User: The target is a bacterial MoaD/ThiS family protein: MEVNLTIHGPIAGQVLRLNTSVQLQEQSTLAQLLKAARPQIGTDLSALLRKGSEHPVILLCGEYLELPTALDHPLKEGDEIVILQGIGGG
The starting nanobody, numbered sequentially like the target, is: QVQLQESGGGLVQAGGSLRLSCAASGNTISDYTVGWYRQAPGKEREFVAGIEGDIKLYADSVKGRFTISRDNAKNTVYLQMNSLKPEDTAVYYCAAFDDDTDKLYWGQGTQVTVSS

Modelled complex:
């Protein structure tokens, strides 16, 4: 199945601007996607989000997901994942 | 410690195809997140494609033209490059990310030159 990952803004100590198509298995989770994206992100963002080191906004098809539970959220065909810097934290 | 060696680069005309190989030794490549990167003269190294388990990622500039794959029996990751353009000209590198040590291991690179 295919999903799209967009990350924009300062996250994990760097400014990220990426939009990536991801091919993955049914029932893959957001955490698995973020771990696989290490070659593009430069770090395992799922590990940082699970520790509570970062508090970005996570949108799945436009709907807000709360951390850390968002990391275990299963993905499905055509999902659009958008990760943005946290506005309220700033 | 894993060691990576790229091969398969060369000179090809625009519209042509090449397959790059990233052969691993010293450890099992399927235990790593593997990325392909490229660096053109005077530019920064950029991400091309990545693979972890069965999950594959592609930069927008190569989506639909390049395919990443892994052959566990040969301990090798491949990058199939189709519909090549002159702007794909670069040195291509593979890299492996070790989950346990947070270490990143690079190959030495293979030159791809696409002429018009």
């Amino acid at each position: 199945m295919e999903v799209n990952l967009t990350i924009h803004g300062p996250i994990a100590g760097q400014v990220l601007r990426l939009n990536t198509s991801v091919q993955l298995q049914e029932q893959s989770t957001l955490a698995q996607l973020l771990k696989a994206a290490r070659p593009q992100i430069g770090t395992d963002l799922s590990a940082l989000l699970r520790k509570g080191s970062e508090h970005p906004v996570i949108l799945l098809c436009g709907e807000y997901l709360e951390l850390p539970t968002a990391l275990d959220h299963p993905l499905k065909e055509g999902d659009e994942i958008v990760i943005l810097q946290g506005i309220g934290g700033g | 410690q894993v060691q990576l060696q790229e091969s398969g680069g060369g000179l090809v005309q625009a519209g042509g195809s090449l397959r790059l190989s990233c052969a691993a030794s010293g450890n099992t490549i399927s235990d790593y997140t593997v990325g392909w990167y490229r660096q053109a003269p005077g530019k920064e190294r950029e991400f091309v494609a990545g693979i972890e388990g069965d999950i594959k990622l592609y930069a927008d500039s190569v989506k639909g033209r390049f395919t990443i794959s892994r052959d566990n029996a040969k301990n090798t990751v491949y990058l199939q490059m189709n519909s090549l353009k002159p702007e794909d000209t670069a040195v291509y590198y593979c890299a492996a990310f070790d989950d346990d040590t947070d270490k990143l291991y690079w190959g030495q690179g293979t030159q791809v030159t696409v002429s018009s």

Nothing here is measured in a lab; structures and effects alike are computed predictions.

Would you expect the binder substitutions Thr33 to Trp and Phe97 to Gln to destabilise the complex?

Advisor: Yes, it is likely greatly destabilised, with no reliable pose. Both original residues rest on target Pro39, Phe97 also on Arg38. Added bulk in CDR1 or lost aromatic packing in CDR3 could be responsible.

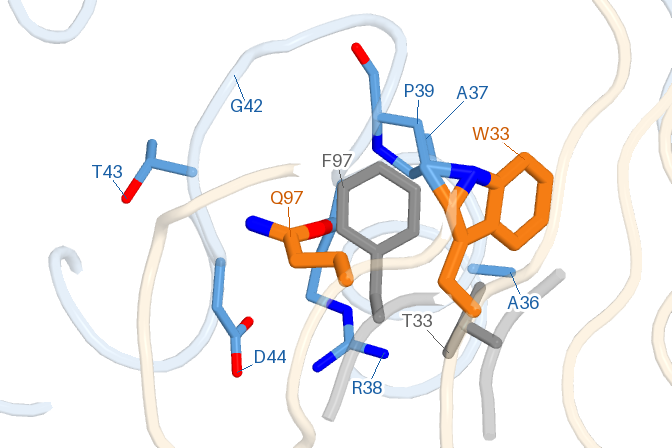
Thr33 to Trp and Phe97 to Gln near target Arg38 and Pro39, with old side chains gray, new ones orange and target residues blue. Only one of the repeated predictions is pictured each time, with dashes for its possible hydrogen bonds; the text counts only contacts that most of the models share.

User: Will the target be bound less tightly after Phe97 to Trp alone?

Advisor: No, predicted binding is about equally tight. Tryptophan covers target Arg38 and Pro39 as phenylalanine does, suggesting either ring suits this surface. The starting design remains the incumbent.

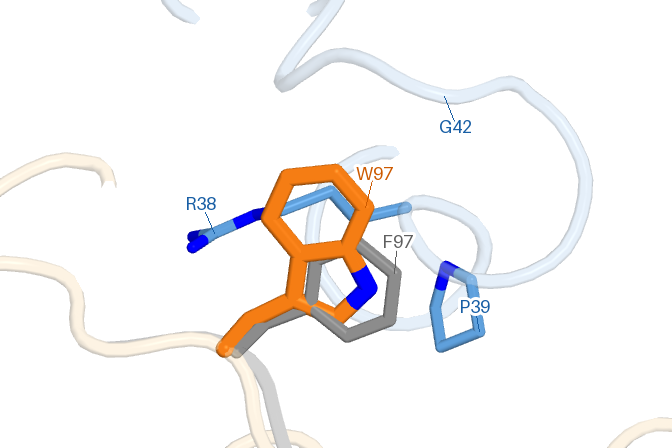
Phe97 to Trp beside target Arg38, Pro39 and Gly42.

User: Do Gly35 to Glu and Lys56 to Tyr improve recognition of the target?

Advisor: No, predicted recognition worsens sharply, and no dependable pose emerges. Gly35 grazes target Pro39, while Lys56 pairs its backbone with target Gln23. Glutamate may not fit glycine's space, though neither substitution is isolated.

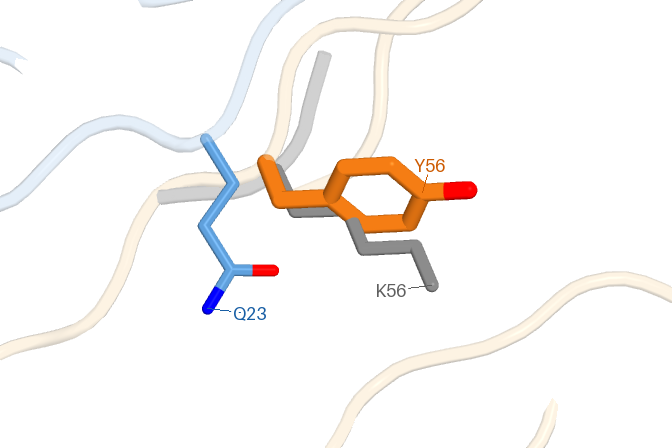
Lys56 to Tyr beside target Gln23, overlaid on the earlier pose.

User: If we swap in Asp54 to Asn and Ile55 to Val, does the binder hold on any differently?

Advisor: Yes, its predicted hold is far weaker, with no trustworthy placement. In CDR2, Asp54 hydrogen-bonds to target Gln25, and Ile55 nestles against target Leu24, Gln32 and Ala36. The shorter valine may underfill that patch, but asparagine could contribute.

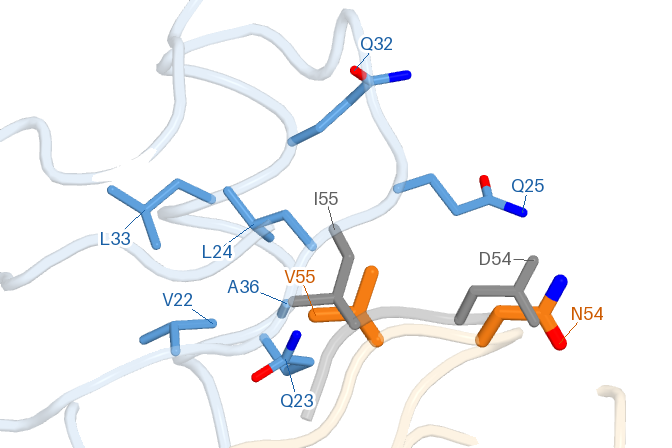
Asp54 to Asn and Ile55 to Val near target Leu24, Gln25, Gln32 and Ala36.

User: Would Asp98 to Glu with Asp102 to Leu destabilise the complex?

Advisor: Yes, it is likely destabilised. Both CDR3 aspartates only brush target Arg38. Glu98 makes no lasting contact, and Leu102 skims target Arg38 and Asp44. Removing negative charge near the arginine may hurt, but such faint contacts explain little.

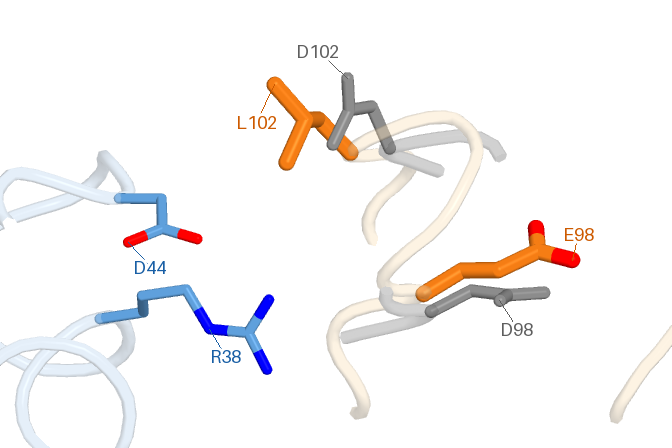
Asp98 to Glu and Asp102 to Leu near target Arg38 and Asp44.

User: Is the target bound less tightly after Glu52 to Asp?

Advisor: No, more tightly, the model predicts. This CDR2 residue keeps its contact with target Ala36 and gains a salt bridge to target Lys35, so the shorter chain seems to position its charge better. Binder Thr33 also reaches target Ala36. This candidate becomes the incumbent.

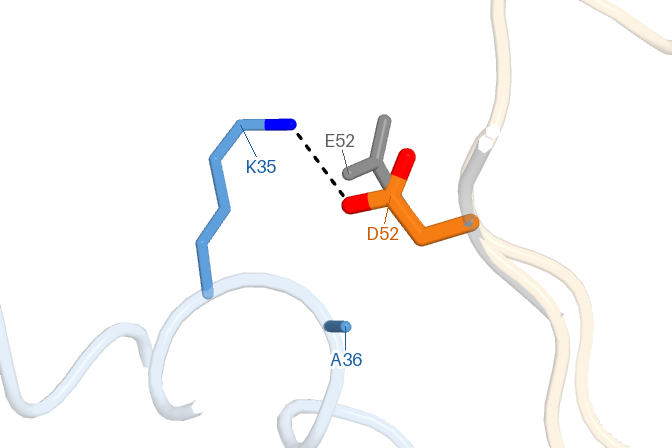
Glu52 to Asp beside target Lys35 and Ala36.

User: Do Thr28 to Pro and Gly53 to Asp improve recognition?

Advisor: No, predicted recognition is essentially unaffected. Neither loop position steadily touches the target before or after, which probably explains the tolerance.

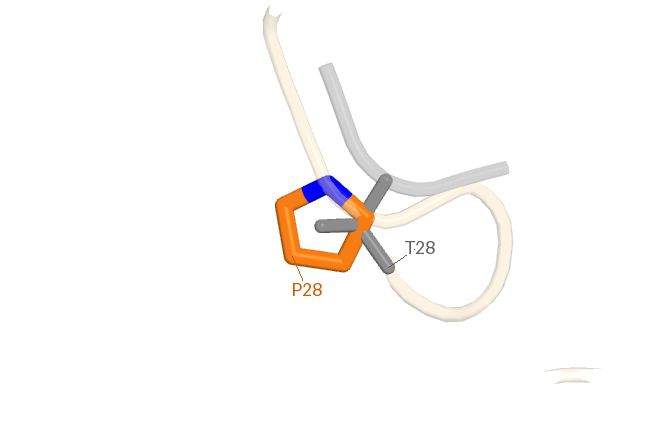
Thr28 to Pro, with no target residue close enough to draw.

User: With Asp54 to Thr, does the binder hold on differently?

Advisor: Not really; the predicted hold is as before. Threonine lies against target Gln25 as aspartate does, so a negative charge seems unnecessary here.

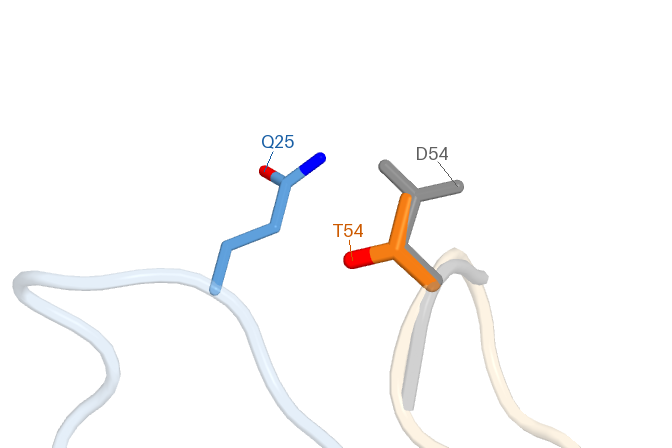
Asp54 to Thr beside target Gln25.

User: Would you expect Gly35 to Trp to destabilise the complex?

Advisor: Yes, it is likely severely destabilised, without a credible pose. Gly35 sits just off target Pro39. Together with the earlier glutamate candidate, this suggests there is little room for a large side chain.

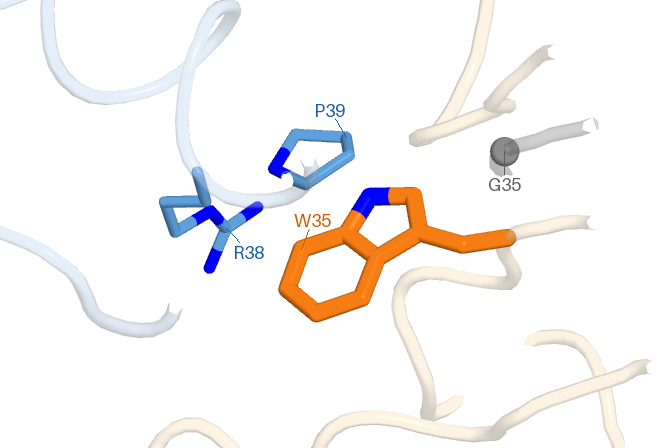
Gly35 to Trp near target Arg38 and Pro39.

User: Will Asp99 to Ser leave the target less tightly bound?

Advisor: No, predicted binding is about equally tight. Salt bridges to target Lys35 and Arg38 give way to glancing contacts, while binder Thr101 gains a backbone hydrogen bond to that arginine. The new bond may compensate, or the bridges may contribute little.

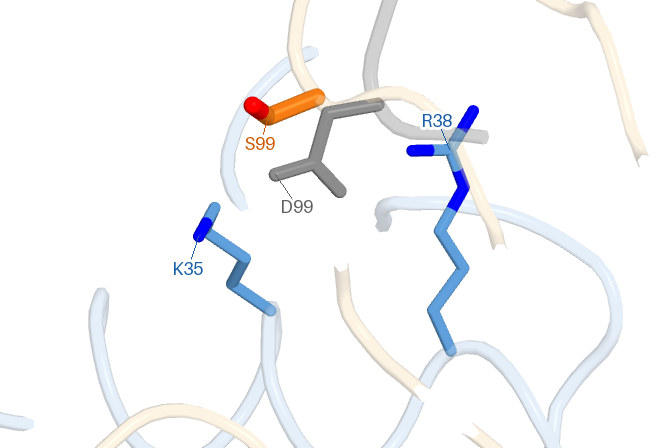
Asp99 to Ser near target Lys35 and Arg38.

User: Does combining Thr28 to Pro with Asp54 to Thr improve recognition?

Advisor: No, recognition is predicted to stay about level. Position 28 remains clear of the target and Thr54 still meets target Gln25, consistent with their earlier candidates.

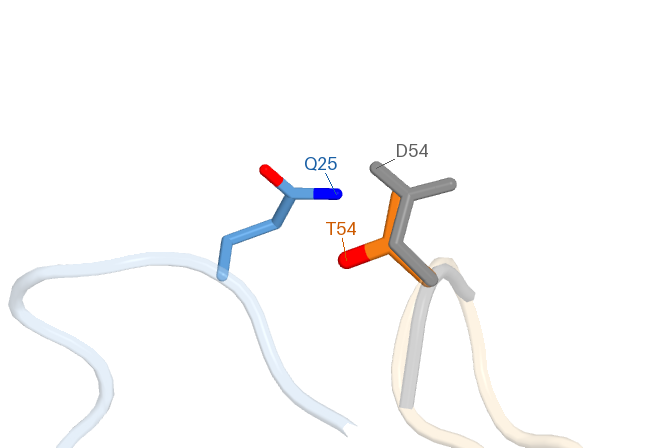
Asp54 to Thr next to target Gln25.

User: If we swap in Val34 to Pro and Ile55 to Val, does the hold change?

Advisor: Yes, the binder is predicted to lose some hold. Val55 keeps target Leu24 but loses Gln32 and Ala36. Position 34 no longer grazes target Pro39, and binder Tyr37 loses its packing and hydrogen bond there. Proline may distort the strand, so either substitution could matter.

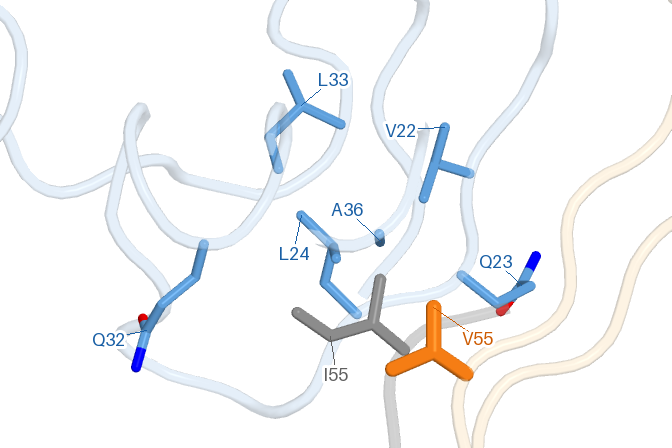
Ile55 to Val near target Leu24, Gln32 and Ala36.

User: Would Val34 to Ala and Asp99 to Glu destabilise the complex?

Advisor: Yes, it is likely much less stable, with no convincing pose. Val34 hardly touches target Pro39, but this position usually faces a nanobody's core, so shrinking it may unsettle CDR1. Glutamate might also disturb the bridges to target Lys35 and Arg38.

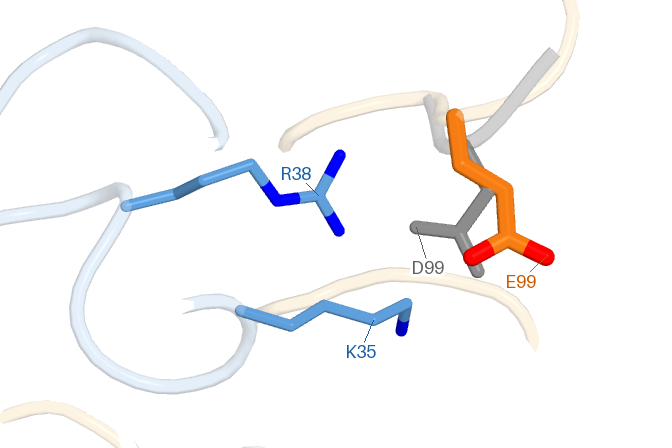
Asp99 to Glu near target Lys35 and Arg38, overlaid on the earlier pose.

User: Is the target bound less tightly after Ile55 to Gln?

Advisor: Yes, far less tightly by prediction, and the pose becomes uncertain. A polar amide replaces the hydrocarbon against target Leu24, Gln32 and Ala36. With both valine candidates also faring worse, this patch appears to need isoleucine's hydrophobic bulk.

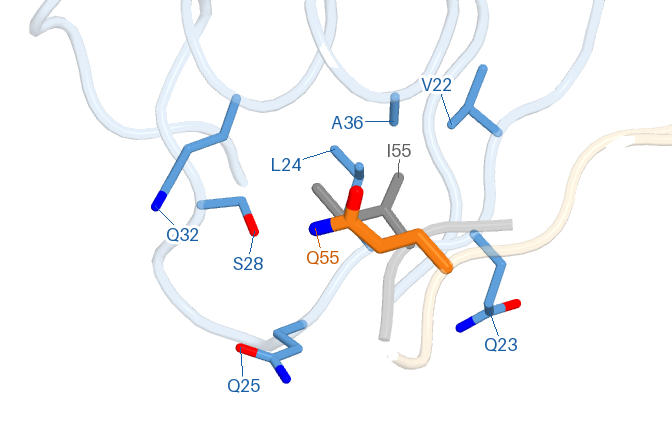
Ile55 to Gln near target Leu24, Gln32 and Ala36.

User: Does Lys56 to Arg confer improved recognition?

Advisor: No, predicted recognition barely changes. The hydrogen bond to target Gln23 runs backbone to backbone, and arginine preserves both that bond and the positive charge.

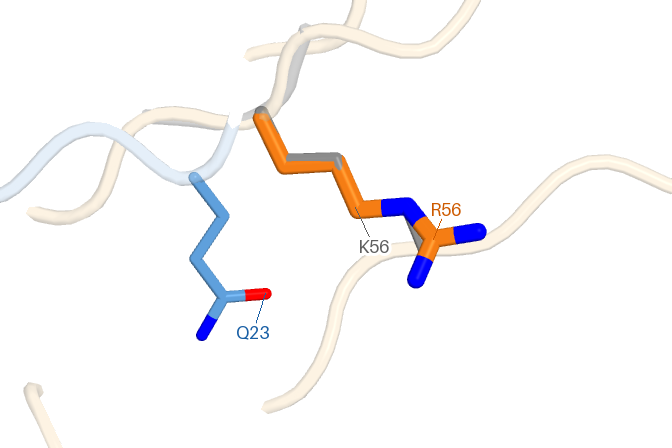
Lys56 to Arg beside target Gln23.

User: Does the Leu57 to Glu variant hold on any differently?

Advisor: Yes, it is predicted to lose much of its hold, leaving no reliable pose. Leu57 sits against target Val22, Ala36 and Ala37, nonpolar residues that offer a carboxylate no partner. Burying that charge is probably costly.

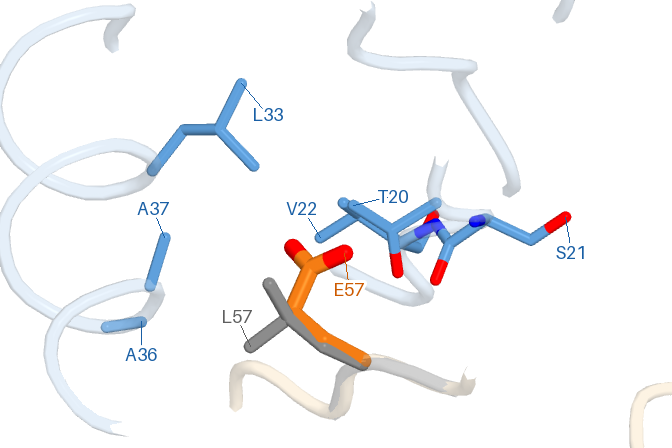
Leu57 to Glu near target Val22, Ala36 and Ala37, overlaid on the earlier pose.

User: Would you expect Thr33 to Ala with Asp54 to Thr to destabilise the complex?

Advisor: No, it is likely greatly stabilised, and this candidate becomes the incumbent. Ala33 gives up threonine's contact with target Ala36 and hydrogen bond to Arg38, packing instead against Arg38 and Pro39. Binder Asp52 switches its salt bridge from target Lys35 to Arg38, and binder Asp60 gains a backbone bond with target Asn19.

Thr54 still touches target Gln25 and is neutral alone, so alanine probably drives the gain, perhaps by letting the surfaces settle closer.

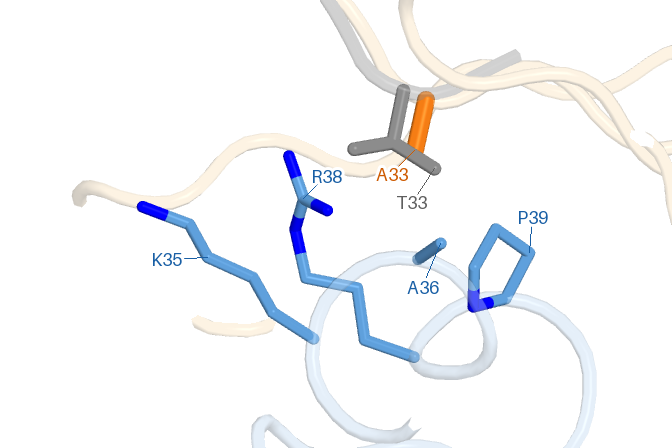
Thr33 to Ala near target Lys35, Ala36, Arg38 and Pro39.

User: Will the target be bound less tightly after Asp52 to Asn and Leu104 to Ile?

Advisor: Yes, predicted binding is far weaker. Neutral Asn52 keeps target Ala36 but loses the salt bridge to Arg38, and Ile104 loses leucine's contact with target Pro39. Either loss could matter, and a new bridge from binder Asp102 to target Arg38 apparently cannot compensate.

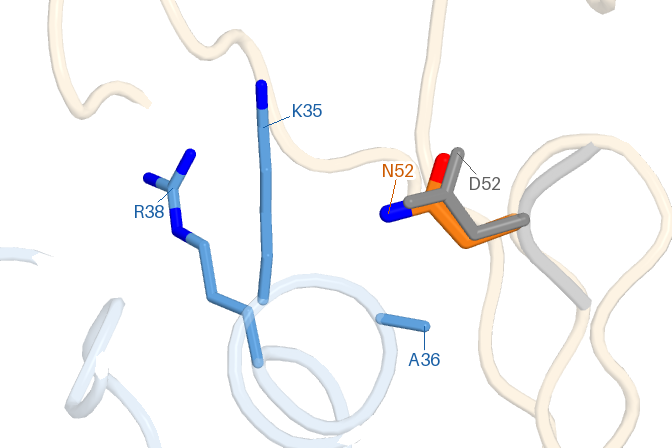
Asp52 to Asn near target Lys35, Ala36 and Arg38.

User: Does Leu57 to Tyr improve recognition?

Advisor: No, predicted recognition worsens greatly, with no dependable pose. Leucine fits among target Thr20, Val22, Ala36 and Ala37. Given the glutamate result too, this site seems to require a compact, nonpolar side chain.

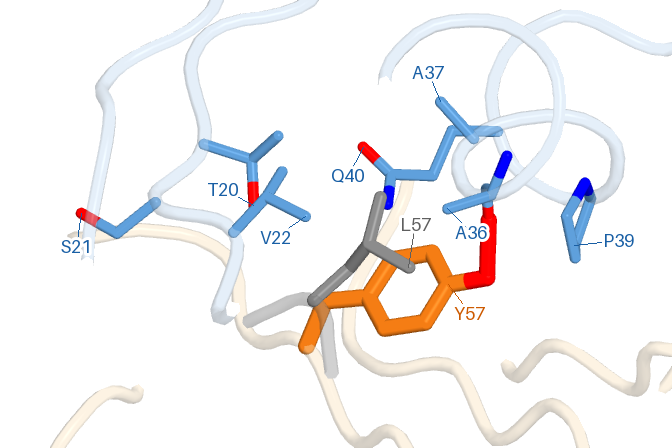
Leu57 to Tyr near target Thr20, Val22, Ala36 and Ala37.

User: Which design comes out best, and what does this target want?

Advisor: The best carries Thr33 to Ala, Glu52 to Asp and Asp54 to Thr, with a confidently modelled interface and far better predicted binding than the start.

Its sequence is: QVQLQESGGGLVQAGGSLRLSCAASGNTISDYAVGWYRQAPGKEREFVAGIDGTIKLYADSVKGRFTISRDNAKNTVYLQMNSLKPEDTAVYYCAAFDDDTDKLYWGQGTQVTVSS

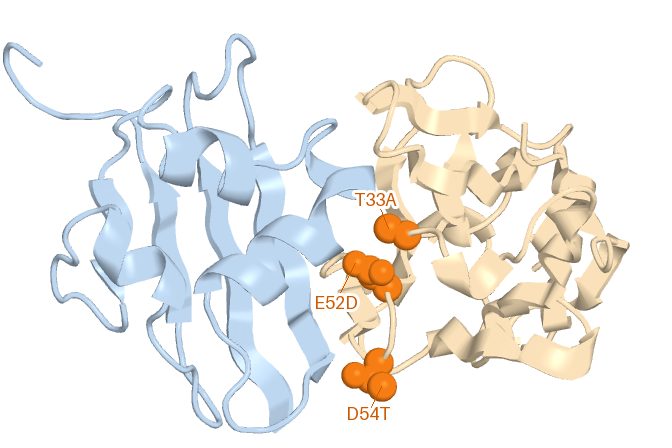
The final complex, with the target pale blue, the binder pale orange and the substituted side chains as orange spheres.

The predictions favor binder Ile55 and Leu57 filling the largely nonpolar patch formed by target Val22, Leu24, Ala36 and Ala37. Alongside, the backbones of binder Lys56, Tyr58 and Asp60 pair with target Gln23, Ser21 and Asn19, while binder Lys63 bridges to target Glu2.

Around target Arg38 and Pro39, they favor a small alanine at binder position 33, glycine at 35, a short acidic side chain at 52 and an aromatic ring at 97, with binder Tyr37 and Leu104 also meeting the proline. Binder positions 28, 53, 54, 56 and 99 tolerate some variation.

The changes to avoid are bulk at binder position 35, polar or shorter replacements for Ile55, and charge or a large ring at 57. Altering Val34 or removing the charge at 52 also looks risky, though that evidence comes only from paired substitutions.